The target was FJ311_13250, a UPF0102 protein from Rhodospirillales, possibly represented here by a single domain. Its site was a leucine-rich helical face, bordered by arginines and a tryptophan.

Target sequence: MSGRAAELVALLLLTLKGYRVLARRFSIGAGTGAGEVDVIARRGHTLAFVEVKSRPDLNTAAESIRPDQRRRIARAADAFVAKRPGLRDCQVRFDAILVAPGRWPRHVPNAWRADE

Starting minibinder, 84 residues: EDAREALEEALIAFAVDFLANNDDDDDDDDDAEEFVELMIEAVRRFLRNGPRALRRLPFPPKFRSPLYKFRRLLEKKGRELFAQ

The two are predicted to dock like this:
């Protein structure tokens, strides 16, 4: 399954769980790699920054999302909220969605914390 | 709860099958994204307003057949959710 297809499956899964998708492939720094995240979604007071991993052998989200990627996602999260005052009361959460061939997509809430 | 999980399983399975078949045909990735956006809108309307909300869902000609199948599946599985 391609990375594009994995992302689309993740969008549908989040919608089925009651999230509203606010943005896809959000980035800062005009592609410099300064900050990026695959999906931003909200449910109530929860604002989830979601990374989608399409890998056949992954069993844990924390092992699949490296510290440098976590920092990039955190920077994207800060930038996204900074321009949108209505989101400042939301609890920020960092999630993973794991998609693998022949396995059910798996949404992992709180895959890592912002201070990690 | 079980009805919600059954709905998720059915719709995700449908989407995975659609994407696999269309990826194999070398179709434009924009078509796959457009179809998934229609599926998302249908799900949002259904969860918010129930099965009757799907009657006004737009059916673009290029997706008429798969969107009809998706709508029927959502109505069938989603009816179980609202029947409780």
């Amino acid at each position: 399954m391609s990375g594009r297809a994995a992302e689309l499956v993740a969008l549908l899964l989040l919608t089925l769980k009651g999230y509203r998708v606010l943005a896809r492939r959000f980035s800062i720094g005009a592609g410099t790699g300064a900050g990026e995240v695959d999906v931003i979604a909200r449910r109530g007071h929860t604002l989830a920054f979601v990374e989608v991993k399409s890998r056949p052998d992954l069993n844990t989200a924390a092992e699949s999302i490296r510290p440098d990627q976590r920092r990039r996602i955190a920077r994207a999260a800060d930038a996204f909220v900074a321009k949108r005052p209505g989101l400042r009361d939301c609890q920020v959460r960092f999630d993973a969605i794991l998609v693998a061939p022949g396995r059910w997509p798996r949404h992992v809430p709180n895959a890592w914390r912002a201070d990690e | 709860e079980d009805a919600r999980e059954a709905l998720e399983e059915a719709l995700i399975a449908f989407a995975v099958d659609f994407l696999a078949n269309n990826d194999d045909d070398d179709d434009d990735d924009d078509d796959a994204e457009e179809f998934v956006e229609l599926m998302i809108e249908a799900v949002r309307r259904f969860l918010r307003n129930g099965p009757r909300a799907l009657r006004r869902l737009p059916f673009p000609p290029k997706f008429r057949s798969p969107l009809y199948k998706f709508r029927r599946l959502l109505e069938k599985k989603g009816r179980e959710l609202f029947a409780q």

All structures and outcomes were computed, and no statement about binding was checked by experiment. The binder initially laid its first two helices against target L8, L11, L12, T15 and L16. Helix 1 also reached the target's loop residue W104, while acidic side chains on helix 2 met target R4 and R24. Each mutant of the binder was made from, and compared with, the best design so far, called the parent sequence.

The mutant E8D/I40A scored far below the parent sequence. Binder E8, in helix 1, had touched target L16 and paired with target K17, while I40, in helix 2, had rested on target L11, L12 and T15. Shortening both side chains may have left these surfaces uncovered, but the mutant could not be placed reliably.

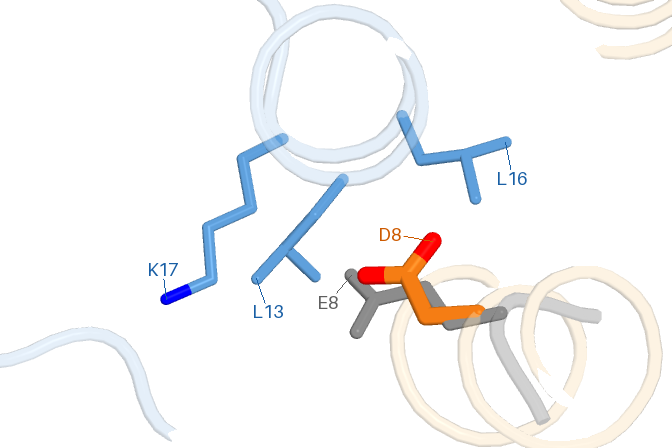
The E8D replacement beside target L13, L16 and K17, with the old side chain gray, the new one orange and target residues blue. Here and below, any dashes link polar atoms that lie close in one sampled model; some don't hold up in repeat predictions, and the text doesn't count them.

With R4K and R44N, computed binding went down sharply. Binder R4, in helix 1, had hydrogen-bonded to the backbone of target L16, which lysine only grazed. In helix 2, asparagine removed a positive charge near target R20 but scarcely reached target T15. These losses, with reduced packing elsewhere, apparently outweighed any relief of repulsion and a new hydrogen bond from binder D23 to target S2.

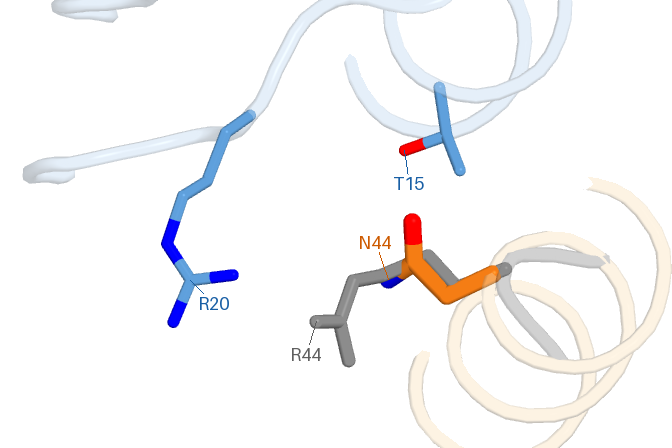
The R44N replacement with target T15 and R20.

The combination L19T/E33G/E37R was a much poorer predicted binder. Binder L19 had covered target A5 and L8, binder E33 had formed salt bridges with target R4 and R24, and binder E37 had also paired with R24. No dependable complex emerged, plausibly because the mutant lost nonpolar surface and brought positive charge toward a basic patch.

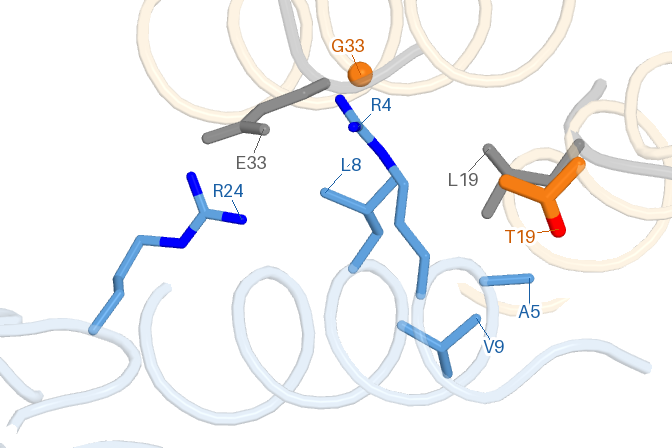
L19T and E33G among target R4, A5, L8, V9 and R24.

The helix 1 replacements E9R and A15L were predicted to be beneficial, and both entered the parent sequence. Arginine lay against target W104 as glutamate had. Where alanine had hardly reached target L12, leucine packed against both V9 and L12. Fuller coverage of this nonpolar face was a likely explanation, although neither replacement was tested alone. Binder D29 lost its backbone hydrogen bond to target R4, and binder E37 its bridge to target R24.

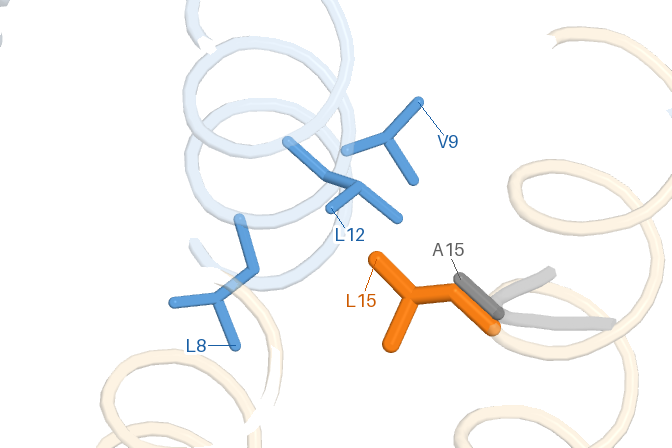
The A15L replacement with target L8, V9 and L12.

The mutant L7I/R9W was markedly inferior by the score. Tryptophan preserved the contact with target W104, but isoleucine at binder position 7 no longer touched target L16 consistently. Branching closer to the backbone may have altered its reach, though this small change did not readily explain so large a decline.

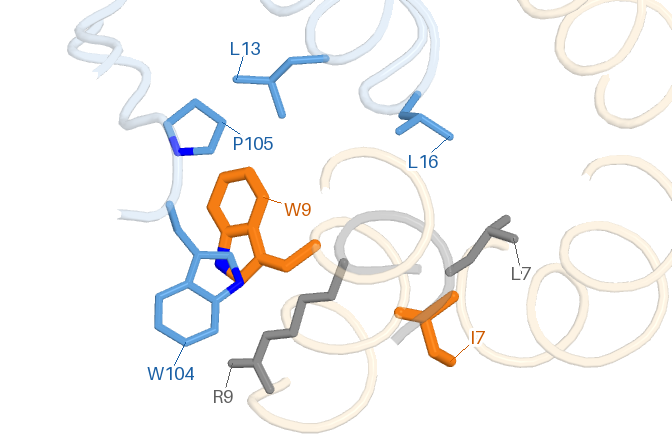
R9W and L7I alongside target L13, L16, W104 and P105.

Introducing D30L and E33R into helix 2 was predicted to be strongly deleterious. Leucine gave up the salt bridge between binder D30 and target R4 and found no lasting partner. Arginine at position 33 abolished the bridges to target R4 and R24 and placed a like charge beside the latter, suggesting that this edge of the site needed an acidic counterpart.

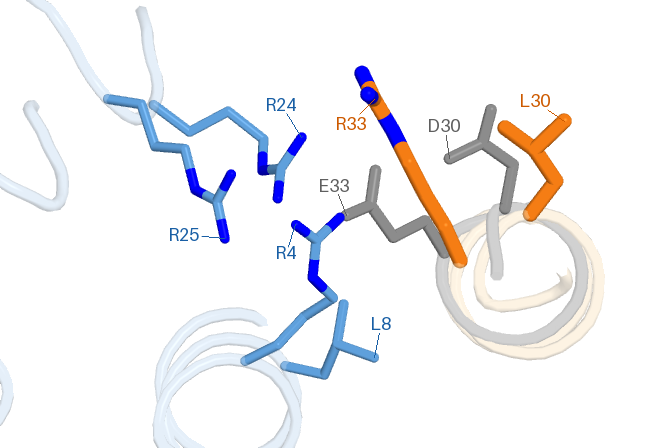
E33R and D30L with target R4, L8, R24 and R25.

The triple mutant I12K/L19I/A32K scored far below its parent. Binder I12 had occupied the middle of a hydrophobic patch formed by target V9, L12, L13, L16, W104 and P105. Burying lysine there would be costly, since its charged end must shed water. The other replacements altered residues near target L8, however, and without a trustworthy structure their contributions remained unclear.

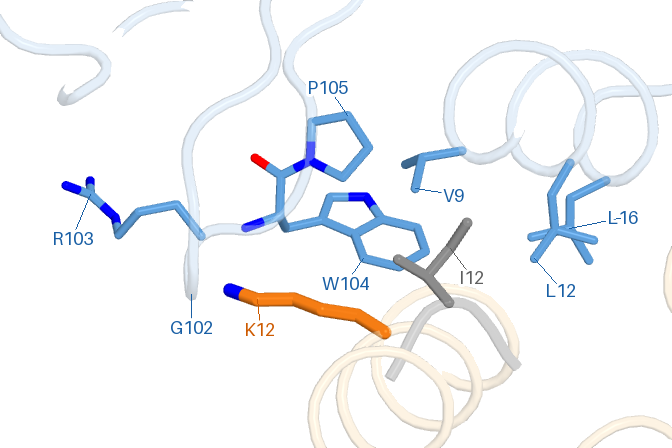
The I12K replacement amid target V9, L12, L16, W104 and P105.

Computed binding for I12P/A13L/I40Y went down steeply, and the model gave no reliable arrangement. Proline, lacking a backbone amide hydrogen, may have distorted helix 1 at the hydrophobic patch. Larger side chains could also have crowded target W104, which binder A13 had touched, and the target helix beneath binder I40.

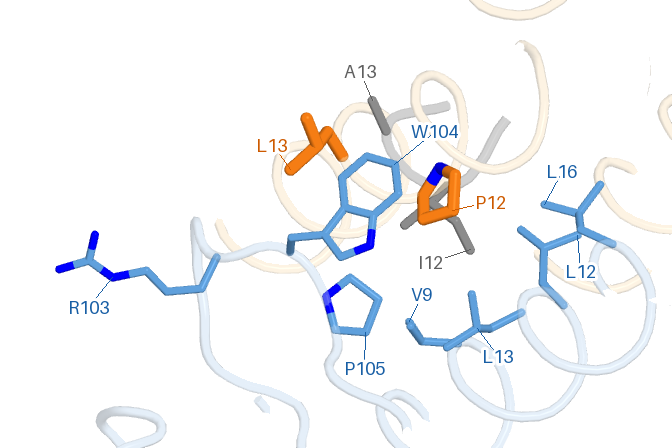
I12P and A13L near target L12, L13, L16, W104 and P105.

R9I together with R44Y was predicted to be neutral and was not retained. Isoleucine kept the contact with target W104. Tyrosine exchanged contact with target T15 for packing against target R20, removing the nearby like charge, and binder E41 gained a salt bridge to that arginine. Binder I40 meanwhile lost contact with target L12, so gains and losses may have cancelled.

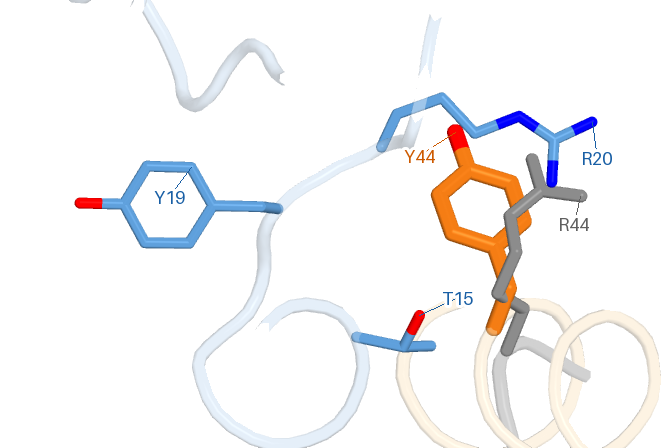
The R44Y replacement with target T15, Y19 and R20.

The pair R9M/I40G yielded a far poorer predicted binder, with no well-defined placement. Binder position 9 had accommodated quite different side chains against target W104, so suspicion fell on glycine. It removed the side chain covering target L11, L12 and T15, and its flexibility tends to destabilize helices.

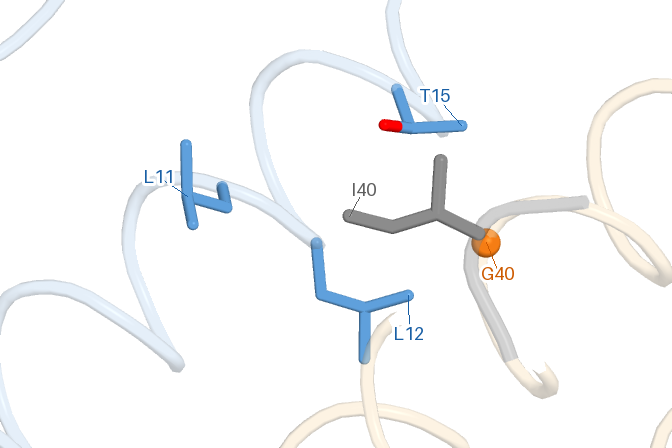
The I40G replacement opposite target L11, L12 and T15.

The mutant D29I/F70L scored above the parent sequence and took its place. Early in helix 2, isoleucine traded a salt bridge with target R4 for packing against target R4 and A5; the aliphatic stem of an arginine can serve as a nonpolar surface. Binder position 70, in helix 4, had no persistent target contact before or after. Binder L7 and L11 lost their packing against target L16, and binder E8 its bridge to target K17, so the contacts did not clearly account for the improvement.

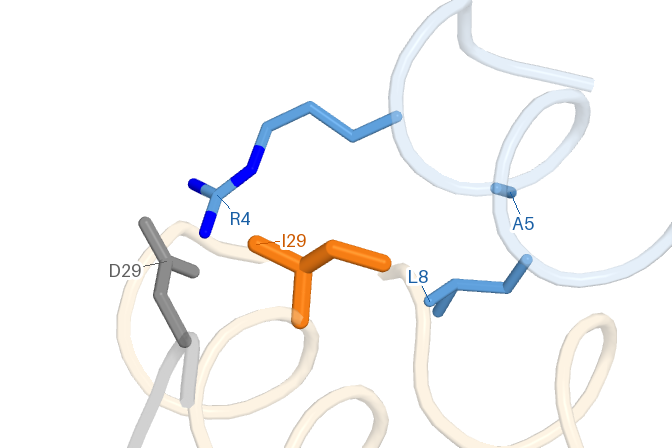
The D29I replacement with target R4, A5 and L8.

D23E, I29D and I40A in combination were greatly inferior by the score. Alanine still touched target T15 but fell short of target L11 and L12. The restored aspartate only brushed target R4, and binder D30 lost its bridge to that residue. In the binder's loop, glutamate gave up the faint contacts of D23 with target M1, S2 and A5. The interface thus seemed to loosen in several places.

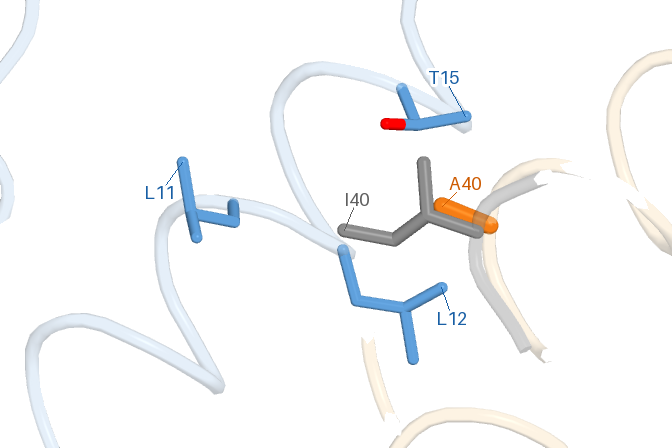
The I40A replacement facing target L11, L12 and T15.

The replacements L15I and E33Q sent computed binding down by a wide margin. Isoleucine held on to target L12 but lost target V9. Glutamine hydrogen-bonded to target R4, yet could not reproduce the salt bridges that glutamate had made in this parent with target R4, R24 and R25. New contacts elsewhere, including a bridge from binder E37 to target R24, did not compensate. Preserving size was apparently insufficient when shape and charge changed.

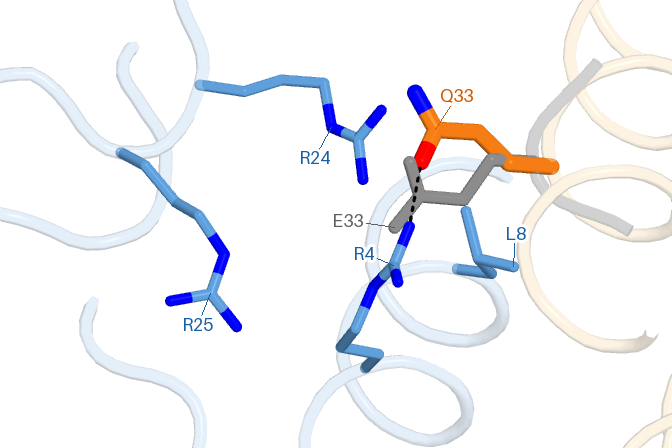
The E33Q replacement among target R4, L8, R24 and R25.

The set R4L/I12V/E33V was predicted to be highly deleterious, and its position on the target was uncertain. A leucine side chain could not supply binder R4's hydrogen bond to the backbone of target L16. Valine offered the hydrophobic patch less bulk at binder position 12, and offered the target's arginines no charge at position 33. Any of these could have contributed.

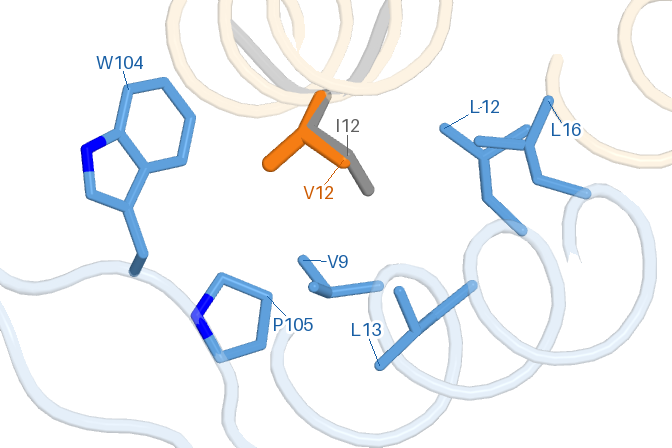
The I12V replacement with target V9, L12, L13, L16, W104 and P105.

The mutant E8D/A32L/E80R was superior by the score and became the parent sequence. Aspartate still lay against target L16, leucine in helix 2 skimmed target L8 as alanine had, and position 80 in helix 4 remained without a regular target contact. Binder I29 lost contact with target A5, and binder D30 its bridge to target R4. The contacts left the gain unexplained, but the tolerance of E8D here pointed to I40A as the likelier liability in their earlier pairing.

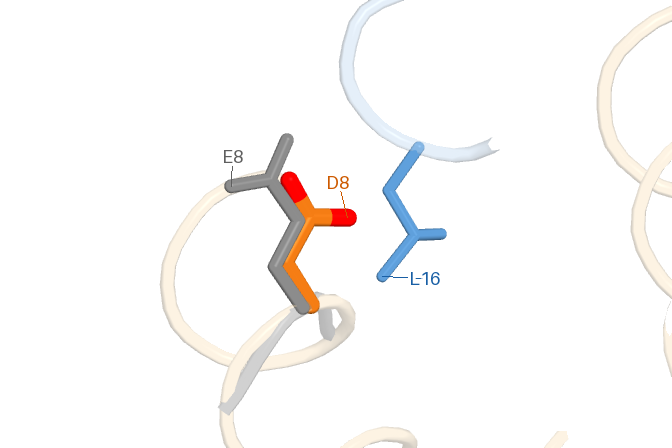
The E8D replacement beside target L16.

With L11G, V16I and I29D, the design scored far below its parent and had no credible bound structure. In this parent, binder L11 had touched target L16, binder V16 target M1, and binder I29 target R4. Glycine may have both removed packing and weakened helix 1, although its effect could not be separated from the others.

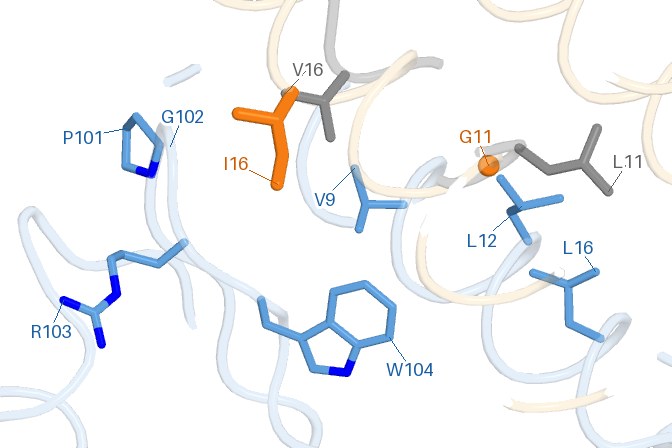
V16I and L11G near target V9, L12, L16 and W104.

M39V combined with I40A made a much poorer predicted binder. Both lay in helix 2, where valine maintained methionine's contact with target L12, while alanine again kept target T15 and lost target L11 and L12. The recurrence strengthened the inference that binder position 40 needed enough aliphatic bulk to reach those leucines.

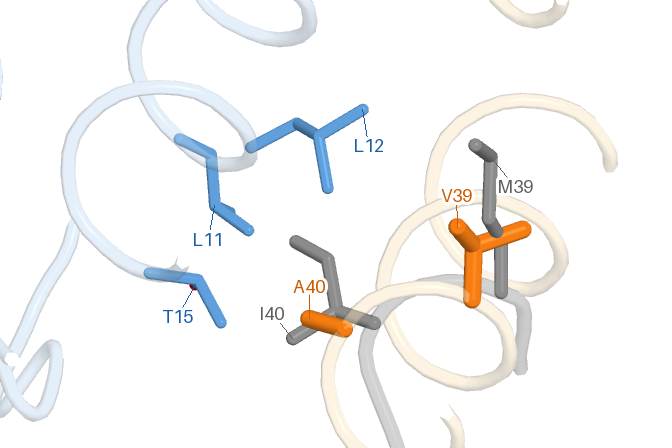
I40A and M39V opposite target L11, L12 and T15.

The replacements I29D and S65P left computed binding essentially unchanged, and the parent sequence was kept. Aspartate stayed against target R4 and added a salt bridge, while position 65 in helix 4 made no sustained target contact in either form. Binder position 29 therefore appeared to accept either charge pairing or nonpolar packing, which cast doubt on isoleucine as the sole source of the D29I/F70L gain.

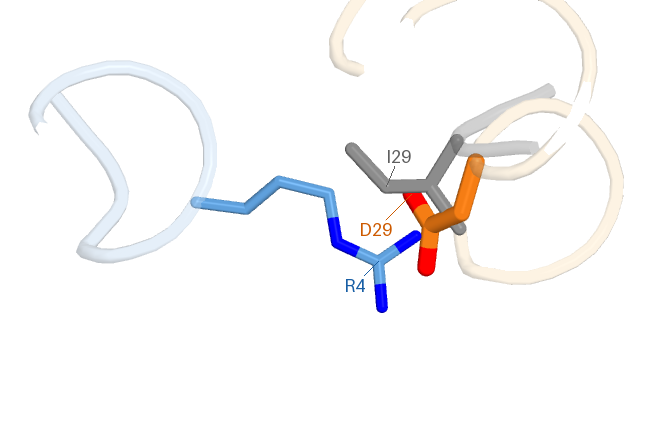
The I29D replacement with target R4.

The mutant R9F/D30E/E33R was far inferior by the score and could not be positioned with confidence. In the parent, binder R9 had rested on target W104, and binder D30 had only lightly touched target R4. Charge reversal at position 33 seemed the most probable cause, since it again set an arginine where glutamate had bridged target R4 and R24.

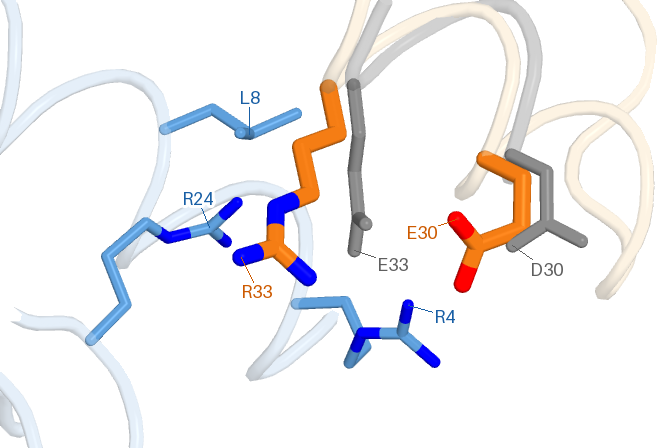
E33R and D30E laid onto the parent's pose, with target R4, L8 and R24.

The best design overall carried E8D, E9R, A15L, D29I, A32L, F70L and E80R. It scored far above the starting sequence, and its interface was predicted with confidence.

Final sequence: EDAREALDRALIAFLVDFLANNDDDDDDIDDLEEFVELMIEAVRRFLRNGPRALRRLPFPPKFRSPLYKLRRLLEKKGRRLFAQ

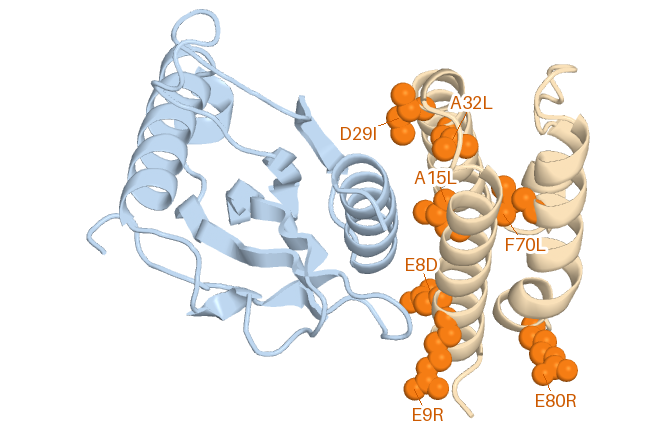
The whole final complex, with the target pale blue, the binder pale orange and side chains that differ from the start as orange spheres.

The predictions favored aliphatic side chains fitted closely to the target's nonpolar helix, with an acidic partner for its basic edge. Because every mutant combined replacements, the preferences of single positions remained inferences. Binder I12 spanned target L12, L13, L16, W104 and P105, and binder I40 covered target L11, L12 and T15. Binder E33 paired with target R4 and R24. Every mutant that altered one of these three binder residues scored far lower, even when the replacement was conservative.

Around them, the predictions favored leucine at binder position 15, reaching target V9 and L12, and retention of binder L19 over target A5 and L8. Binder V36 and M39 extended the nonpolar face, and binder R4 supplied a hydrogen bond to the target backbone. Binder positions 8, 9, 29 and 44 allowed some variety. The changes to avoid were a charge, a proline or a smaller side chain at position 12, a very small or bulky aromatic residue at position 40, glycine in the contacting helices, and any loss or reversal of the negative charge at position 33.